# Substitutions in a minibinder against a bacterial oxidoreductase domain

The surface this binder covers combines a β-strand, a glycine-rich loop leading into a helix, and a few neighboring charged side chains. It belongs to a bacterial pyruvate/ketoisovalerate oxidoreductase catalytic domain-containing protein.

Target sequence: MADIMFAGIGGQGVLTAGKILIQIAAENGKNVSWTSEYSAEMRGGIALCRVVVSDEEIGSPYPDNLDVLVCMNEDAYNTYVGQVADGGKVIINKSLFGNREYPDNLEVIGVDAMGISADLDNARGANLVMMGAMIAATHMLDKQQFSDTLRDYFEHKGKTSEKNVKSFEAGYEKAEKISHSGSVEAD

Starting minibinder, 69 residues: GYIIKIPEGYSNPIIIRLPSGNKYYLYYRVLEDGEIEFYLIPESGEIDEDDIELLREAIRIILEEALNN

Predicted structure:
């Protein structure tokens, strides 16, 4: 069972990332439960999607603590990091973070998601880069099956799927290299 | 202030939180012709006038993302 939150600025594709994860997890025979929220706070809107994925039926109770937090920006991190379980994982979009320190009790992986997606000529694909990094950090789903389902998702919407799949795969590869180097974060 | 009954075929709502502390539940679906049907249900039973500007902006952002992805 994995309890995952995507969070970021409204319009950054957080709600979309959640929908895609839910669909892929369900198509891979997982039980899925989710909630989606948008906070219209005065400091700008924060969107989130919290997804629970399990091989077994999802009932109550499960911990209120997150296994994984995926942060598209620093405000999302500051707002929700306190909900991450001890030893939990945090994936951050370095593109929108300043220099800072991270707690020793969390595994923090930083990727330049907007730089990676821009290099693939896919400026709107940063959320997919972050999903790739999350799958690499957790191995909650098979990478290739995720890629294949993602391709089908965008093809059914009548959109170009290649750049989106490559954005996911680039995020996956980047996060794997960080984990193998033993580094908590990398550029 | 009147709660509108949600038709069958809608999934979990998006919970919109306002600085007032009020919550609004946005239910939507994208139709085959690309149009969006949506309903907004205030948790309190009524839309607070002080929420309207931010609420409209929140709905716009959410629905534009739904159409553009």
């Amino acid at each position: 069972m994995a309890d995952i939150m995507f969070a970021g600025i409204g319009g950054q594709g957080v709600l979309t990332a959640g929908k895609i994860l839910i669909q892929i997890a369900a198509e891979n025979g997982k039980n899925v439960s989710w909630t989606s929220e948008y906070s219209a706070e005065m400091r700008g809107g924060i969107a989130l999607c919290r997804v629970v994925v399990s091989d077994e039926e999802i009932g109550s109770p499960y911990p209120d603590n997150l296994d994984v937090l995926v942060c598209m920006n620093e405000d999302a991190y500051n707002t929700y990091v306190g909900q991450v379980a001890d030893g939990g994982k945090v994936i951050i979009n370095k593109s929108l973070f300043g220099n800072r320190e991270y707690p020793d009790n969390l595994e923090v992986i930083g990727v330049d998601a907007m730089g990676i997606s821009a290099d693939l000529d896919n400026a709107r694909g940063a959320n997919l880069v972050m999903m790739g990094a999350m799958i690499a950090a957790t191995h909650m789903l098979d990478k290739q099956q995720f890629s294949d389902t993602l391709r089908d998702y965008f093809e059914h919407k009548g959109k170009t799927s290649e750049k989106n799949v490559k954005s996911f795969e680039a995020g996956y590869e980047k996060a794997e290299k960080i984990s193998h180097s033993g580094s908590v974060e990398a550029d | 202030g009147y709660i509108i009954k949600i038709p069958e075929g809608y999934s979990n709502p998006i919970i919109i939180r306002l600085p007032s502390g009020n919550k609004y539940y946005l239910y939507y679906r994208v139709l085959e012709d690309g149009e969006i049907e949506f309903y907004l249900i205030p948790e309190s039973g009524e839309i607070d006038e002080d929420d309207i500007e931010l609420l409209r902006e929140a709905i716009r952002i959410i629905l534009e993302e739904a159409l553009n992805n």

Every structure here is modeled, and every binding outcome is a prediction drawn from those models, not a measurement.

At the start, the binder's first strand pairs with the target's backbone at Ser36, Tyr38 and Ala40. The binder's helix lies across target Tyr38 and reaches the stretch from Gly10 to Thr16. Each trial alters the best design so far.

1. I14E may render the binder far less potent than the starting design, by prediction. Ile14, on the first strand, rests against target Ser36 and Glu37. Glu14 instead hydrogen-bonds to Ser36 and touches target Leu15, while binder Tyr28 and Glu65 gain hydrogen bonds elsewhere. The cost of placing a charge beside a hydrophobic side chain probably outweighs these additions.

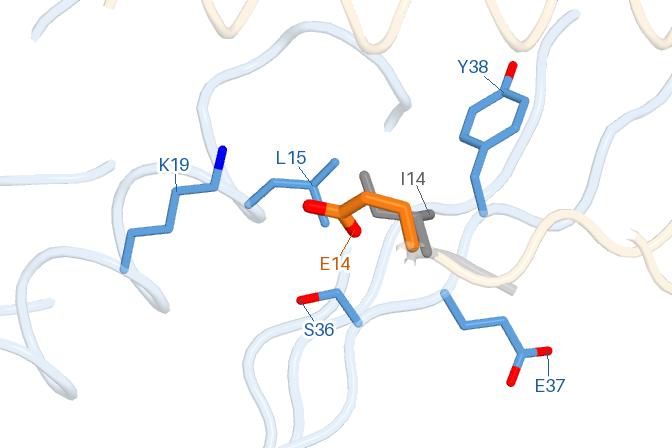
I14E near target Leu15, Ser36 and Glu37, with the old side chain gray, the new one orange and target residues blue. Dashes in these pictures mark polar contacts in a single prediction; some don't hold up in repeat predictions, and the text doesn't count them.

2. I16Y with E65W, compared with the starting design, produces much looser predicted binding. Binder Ile16 only grazes target Tyr38, but Glu65 hydrogen-bonds to the backbone of target Leu15 and Thr16 and to the Thr16 side chain. The variant cannot be placed reliably on the target. Either large ring might obstruct the fit.

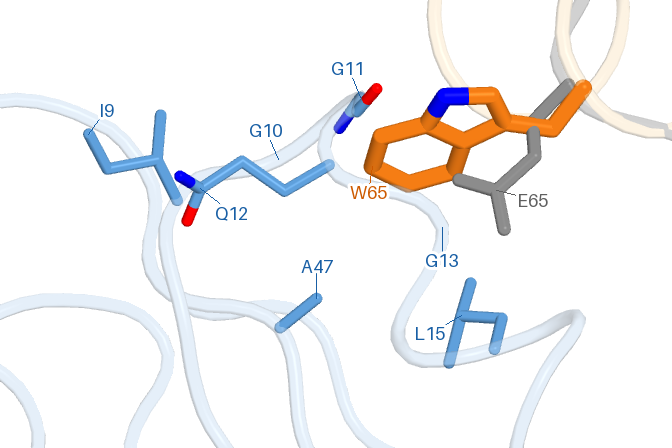
E65W, laid onto the earlier design's pose, near target Gly10, Gly13 and Leu15.

3. E65D likely disfavors complex formation in the model. Binder Asp65 keeps the charge but loses the hydrogen bonds, merely brushing target Gly13, Leu15 and Thr16. The first turn of a helix offers free backbone NH groups that suit a carboxylate, and aspartate, one carbon shorter, seems unable to reach them.

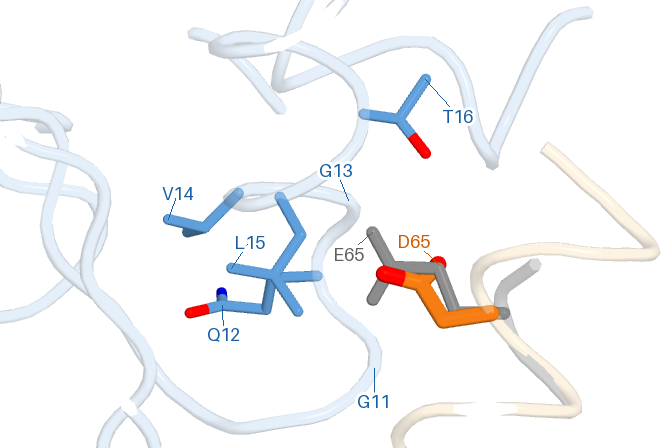
E65D beside target Gly13, Leu15 and Thr16.

4. In terms of predicted binding, I3R with R17H is an improvement over the starting design. Binder position 3, in a loop, has no lasting target contact before or after. On the first strand, His17 replaces arginine's salt bridge to target Glu37 with a hydrogen bond and keeps the backbone pairing with Tyr38 and Ala40. These contacts do not explain the gain, and neither substitution is tested alone. Both are carried forward.

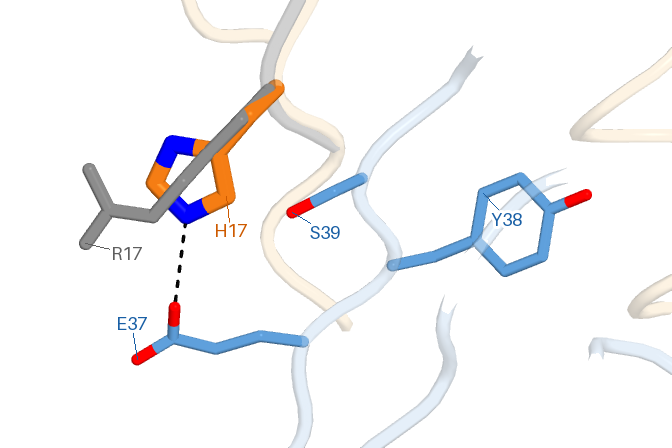
R17H beside target Glu37, Tyr38 and Ser39.

5. Here's my read on N12Q with Y28Q: probably a loss in predicted affinity. In a binder loop, Gln12 still leans on target Trp34 but lacks the hydrogen bond that Asn12 makes to its backbone. Position 28, on the binder's second strand, skims target Lys19 either way. The missing bond is a plausible cause, though Y28Q may contribute.

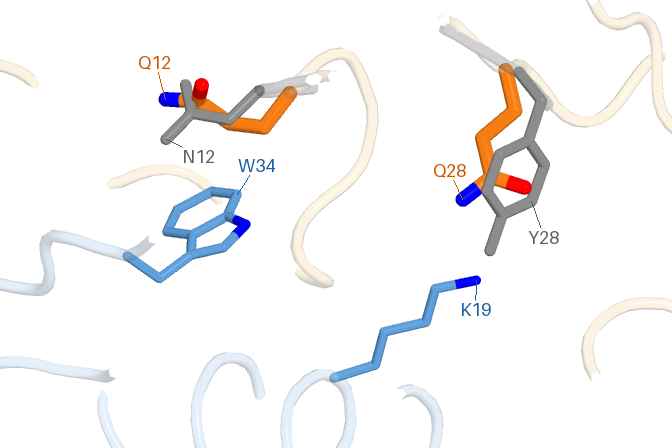
N12Q and Y28Q with target Trp34 and Lys19.

6. With I61K, modeled binding weakens. Ile61, on the binder's helix, fits against target Gly10 and Tyr38, whereas Lys61 makes only glancing contact with Tyr38 and Gly44. A branched hydrophobic side chain appears to fill the space beside this ring better than a flexible, charged one.

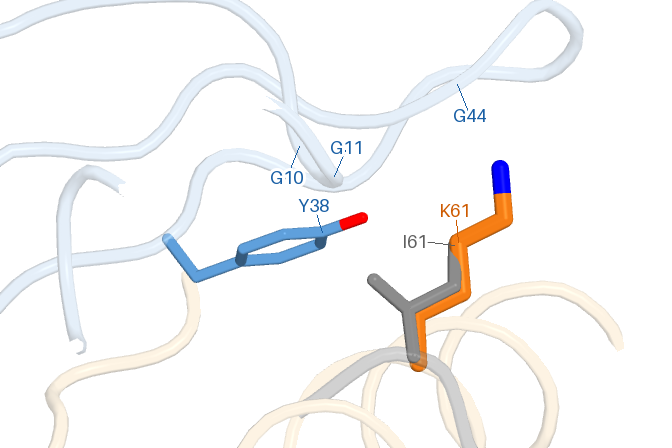
I61K among target Gly10, Tyr38 and Gly44.

7. H17N with I61L may leave the binder less potent than the best design so far, according to the model. Binder Asn17 retains histidine's hydrogen bonds and adds contact with target Ser39. Binder Leu61 loses target Gly10 and scarcely reaches Tyr38. The resemblance to Lys61 suggests that shape matters here as well as hydrophobicity, although the two substitutions cannot be separated.

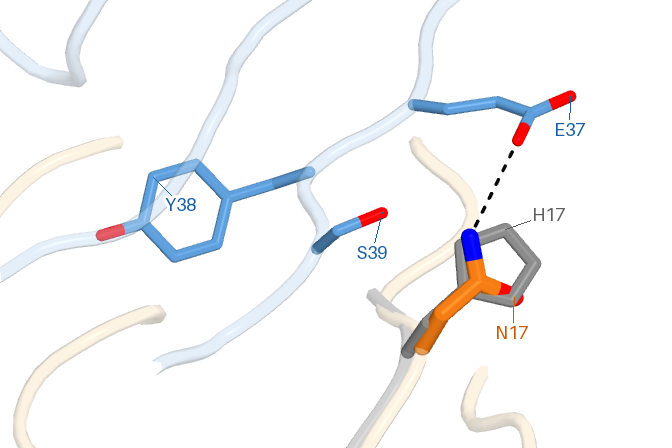
H17N beside target Glu37, Tyr38 and Ser39.

8. I15M with I16V, set against the best design so far, produces looser computed binding. Like Ile15, binder Met15 pairs with the backbone of target Ser36 and Tyr38 and lies against Glu37. Binder Val16, like Ile16, hardly meets Tyr38. The contacts leave this loss unexplained, though methionine's weaker preference for strands could play a part.

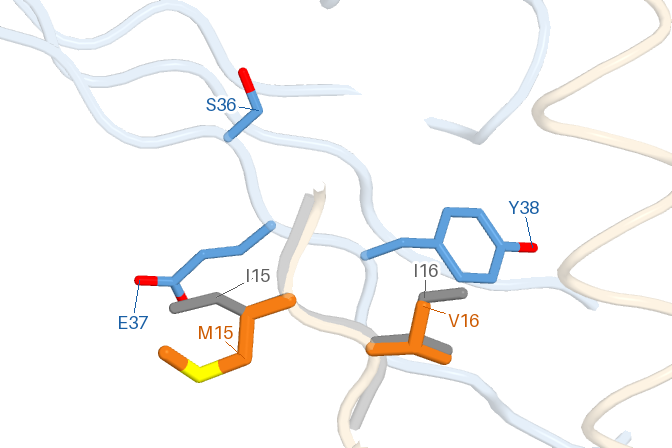
I15M and I16V along target Ser36, Glu37 and Tyr38.

9. E65V is predicted to strongly disfavor complex formation. Binder Val65 makes a hydrogen bond to target Thr16 through its own backbone, but its side chain cannot replace glutamate's bonds to Leu15 and Thr16. New contacts from binder His17 to target Ser39 and binder Pro19 to target Ala40 do not compensate. Together with E65D, this suggests that the site needs both a carboxylate and sufficient reach.

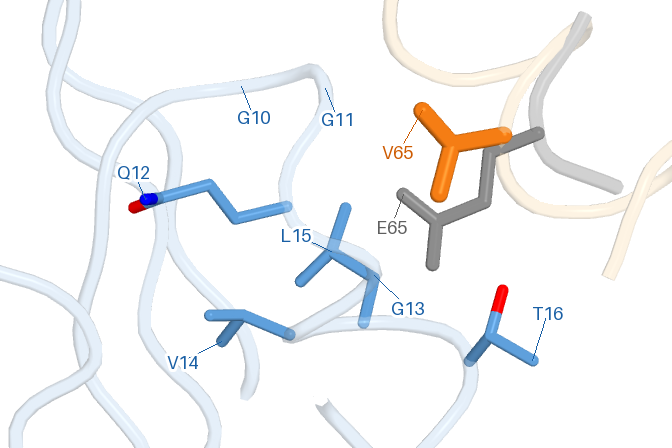
E65V beside target Gly13, Leu15 and Thr16.

10. In terms of predicted binding, Y28E with N68E is neither a gain nor a loss. Binder Glu28 forms a salt bridge with target Lys19, which tyrosine only grazes. On the binder's helix, Glu68 adds another with target Arg124 and keeps its backbone bond to Lys159. Meanwhile, binder Ile15 loses its contact with target Glu37. The new charge pairs may only just repay the cost of shedding water. Neither substitution is kept.

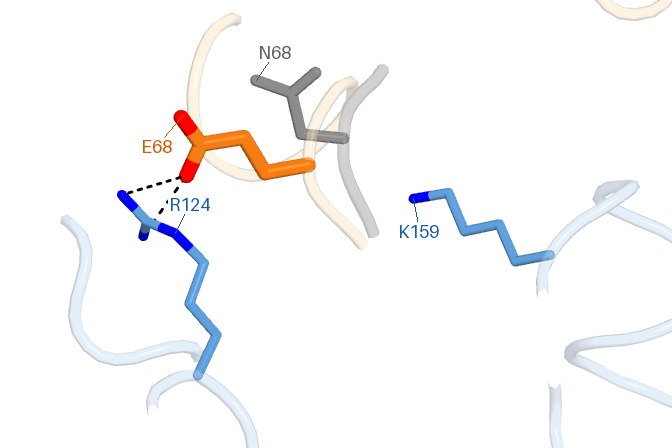
N68E with target Arg124 and Lys159.

11. My read on I14V: probably a gain in modeled affinity. Binder Val14 sits against target Ser36 and Glu37 just as isoleucine does, so the contacts alone give no reason. Valine is still hydrophobic and well suited to a strand, and having one carbon fewer may let it settle more comfortably. I14V joins I3R and R17H in the best design so far.

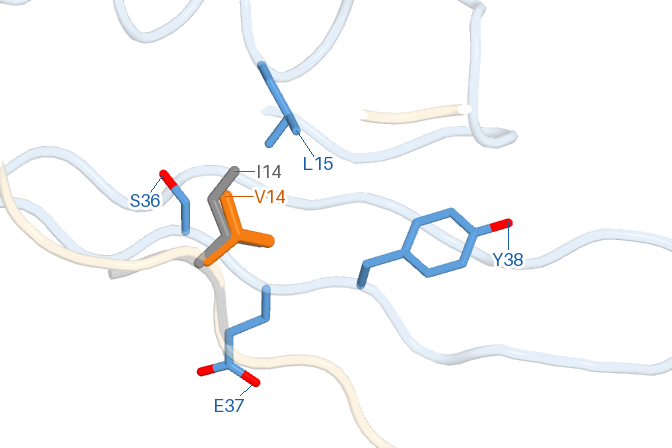
I14V near target Leu15, Ser36 and Glu37.

12. With V14Y, predicted binding weakens sharply. Binder Tyr14 keeps valine's contacts and extends to target Leu15 and Tyr38, but binder Ile62 loses its hold on Leu15. The ring seems to intrude on space that the binder's helix uses. Touching more of the target does not guarantee a better fit.

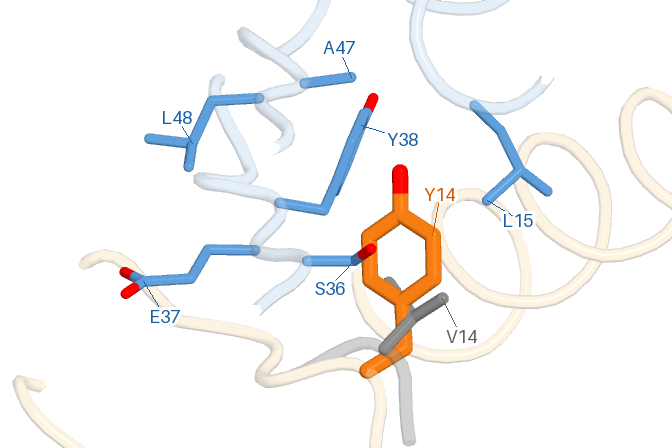
V14Y among target Leu15, Ser36, Glu37 and Tyr38.

13. I15V with I16Y may make the binder far less potent than the best design so far, as computed. Beforehand, binder Ile15 pairs with target Ser36 and Tyr38, and Ile16 lightly touches Tyr38. Afterward, the model finds no dependable arrangement for the complex. Both variants containing I16Y end this way, which casts suspicion on the tyrosine without isolating it.

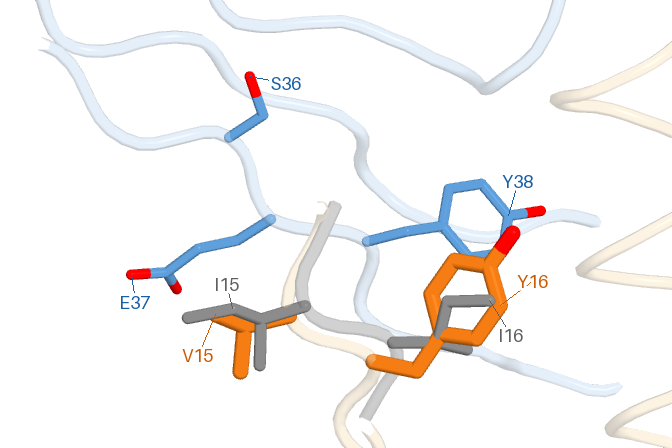
I15V and I16Y with target Ser36, Glu37 and Tyr38.

14. V14Y with N69Y, compared with the best design so far, produces much looser modeled binding. Binder Tyr14 again reaches target Leu15 and Tyr38, while binder Ile62 loses Leu15. At the binder's tip, Tyr69 stays against target Thr16, gives up asparagine's backbone bond to Tyr153, touches Gly13 and bonds to the Gly11 backbone. Binder Glu65 also loses its bond to the Thr16 side chain. V14Y alone causes a large loss, so N69Y evidently offers no rescue, but its own effect is unclear.

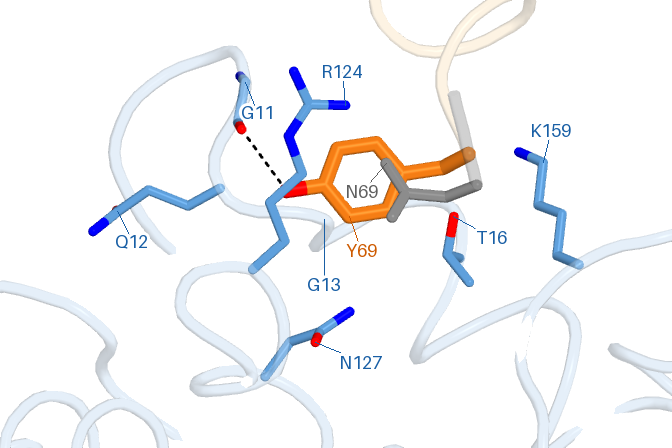
N69Y near target Gly11, Gly13 and Thr16.

15. L54I with N69A likely leaves predicted complex formation about the same. On the binder's helix, Leu54 rests on target Met42, whereas Ile54 only brushes Ala40 and Met42. Binder Ala69 still meets target Thr16, and its backbone bond shifts from target Tyr153 to Lys159. Both positions seem tolerant of these changes, unless opposing effects cancel. The pair is not kept.

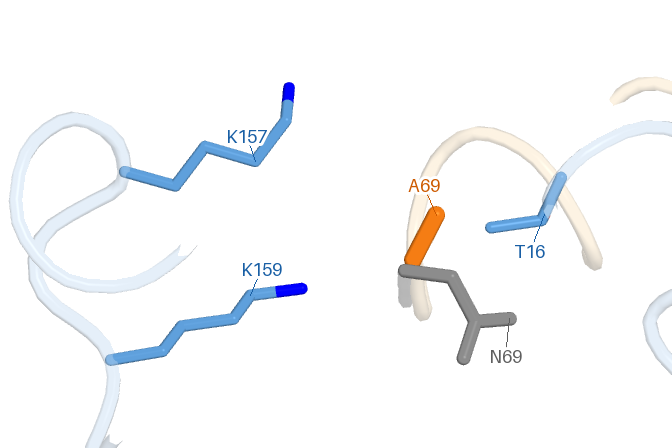
N69A near target Thr16, Lys157 and Lys159.

The best design overall comes from trial 11. It carries I3R, I14V and R17H and is predicted to bind better than the start, with a confidently modeled interface.

Final sequence: GYRIKIPEGYSNPVIIHLPSGNKYYLYYRVLEDGEIEFYLIPESGEIDEDDIELLREAIRIILEEALNN

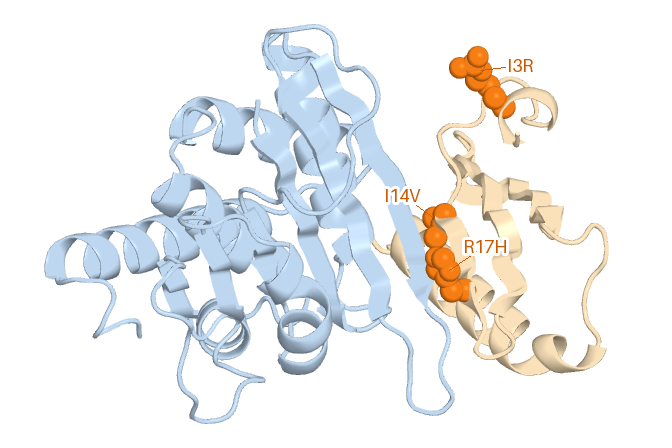
The final complex, with the target pale blue, the binder pale orange and the side chains from I3R, I14V and R17H as orange spheres.

The predictions favor a binder that pairs a strand with target Ser36, Tyr38 and Ala40 through the backbone of positions 15 and 17. Binder position 14 wants a small, branched hydrophobic residue: valine does better than isoleucine, while glutamate and tyrosine do far worse. Isoleucine remains the safest choice at 15 and 16, and tyrosine at 16 is best avoided. Histidine at 17 is favored in the company of binder Arg3, and binder Asn12 seems worth keeping for its bond to target Trp34.

On the binder's helix, the predictions favor glutamate at 65, long enough to reach target Leu15 and Thr16, over shorter or nonpolar replacements. Ile61 is preferred against target Gly10 and Tyr38, alongside binder Ala58 and Ile62, which also cover that ring but are never varied. Preserving this close fit looks more valuable than adding bulky rings or outlying salt bridges.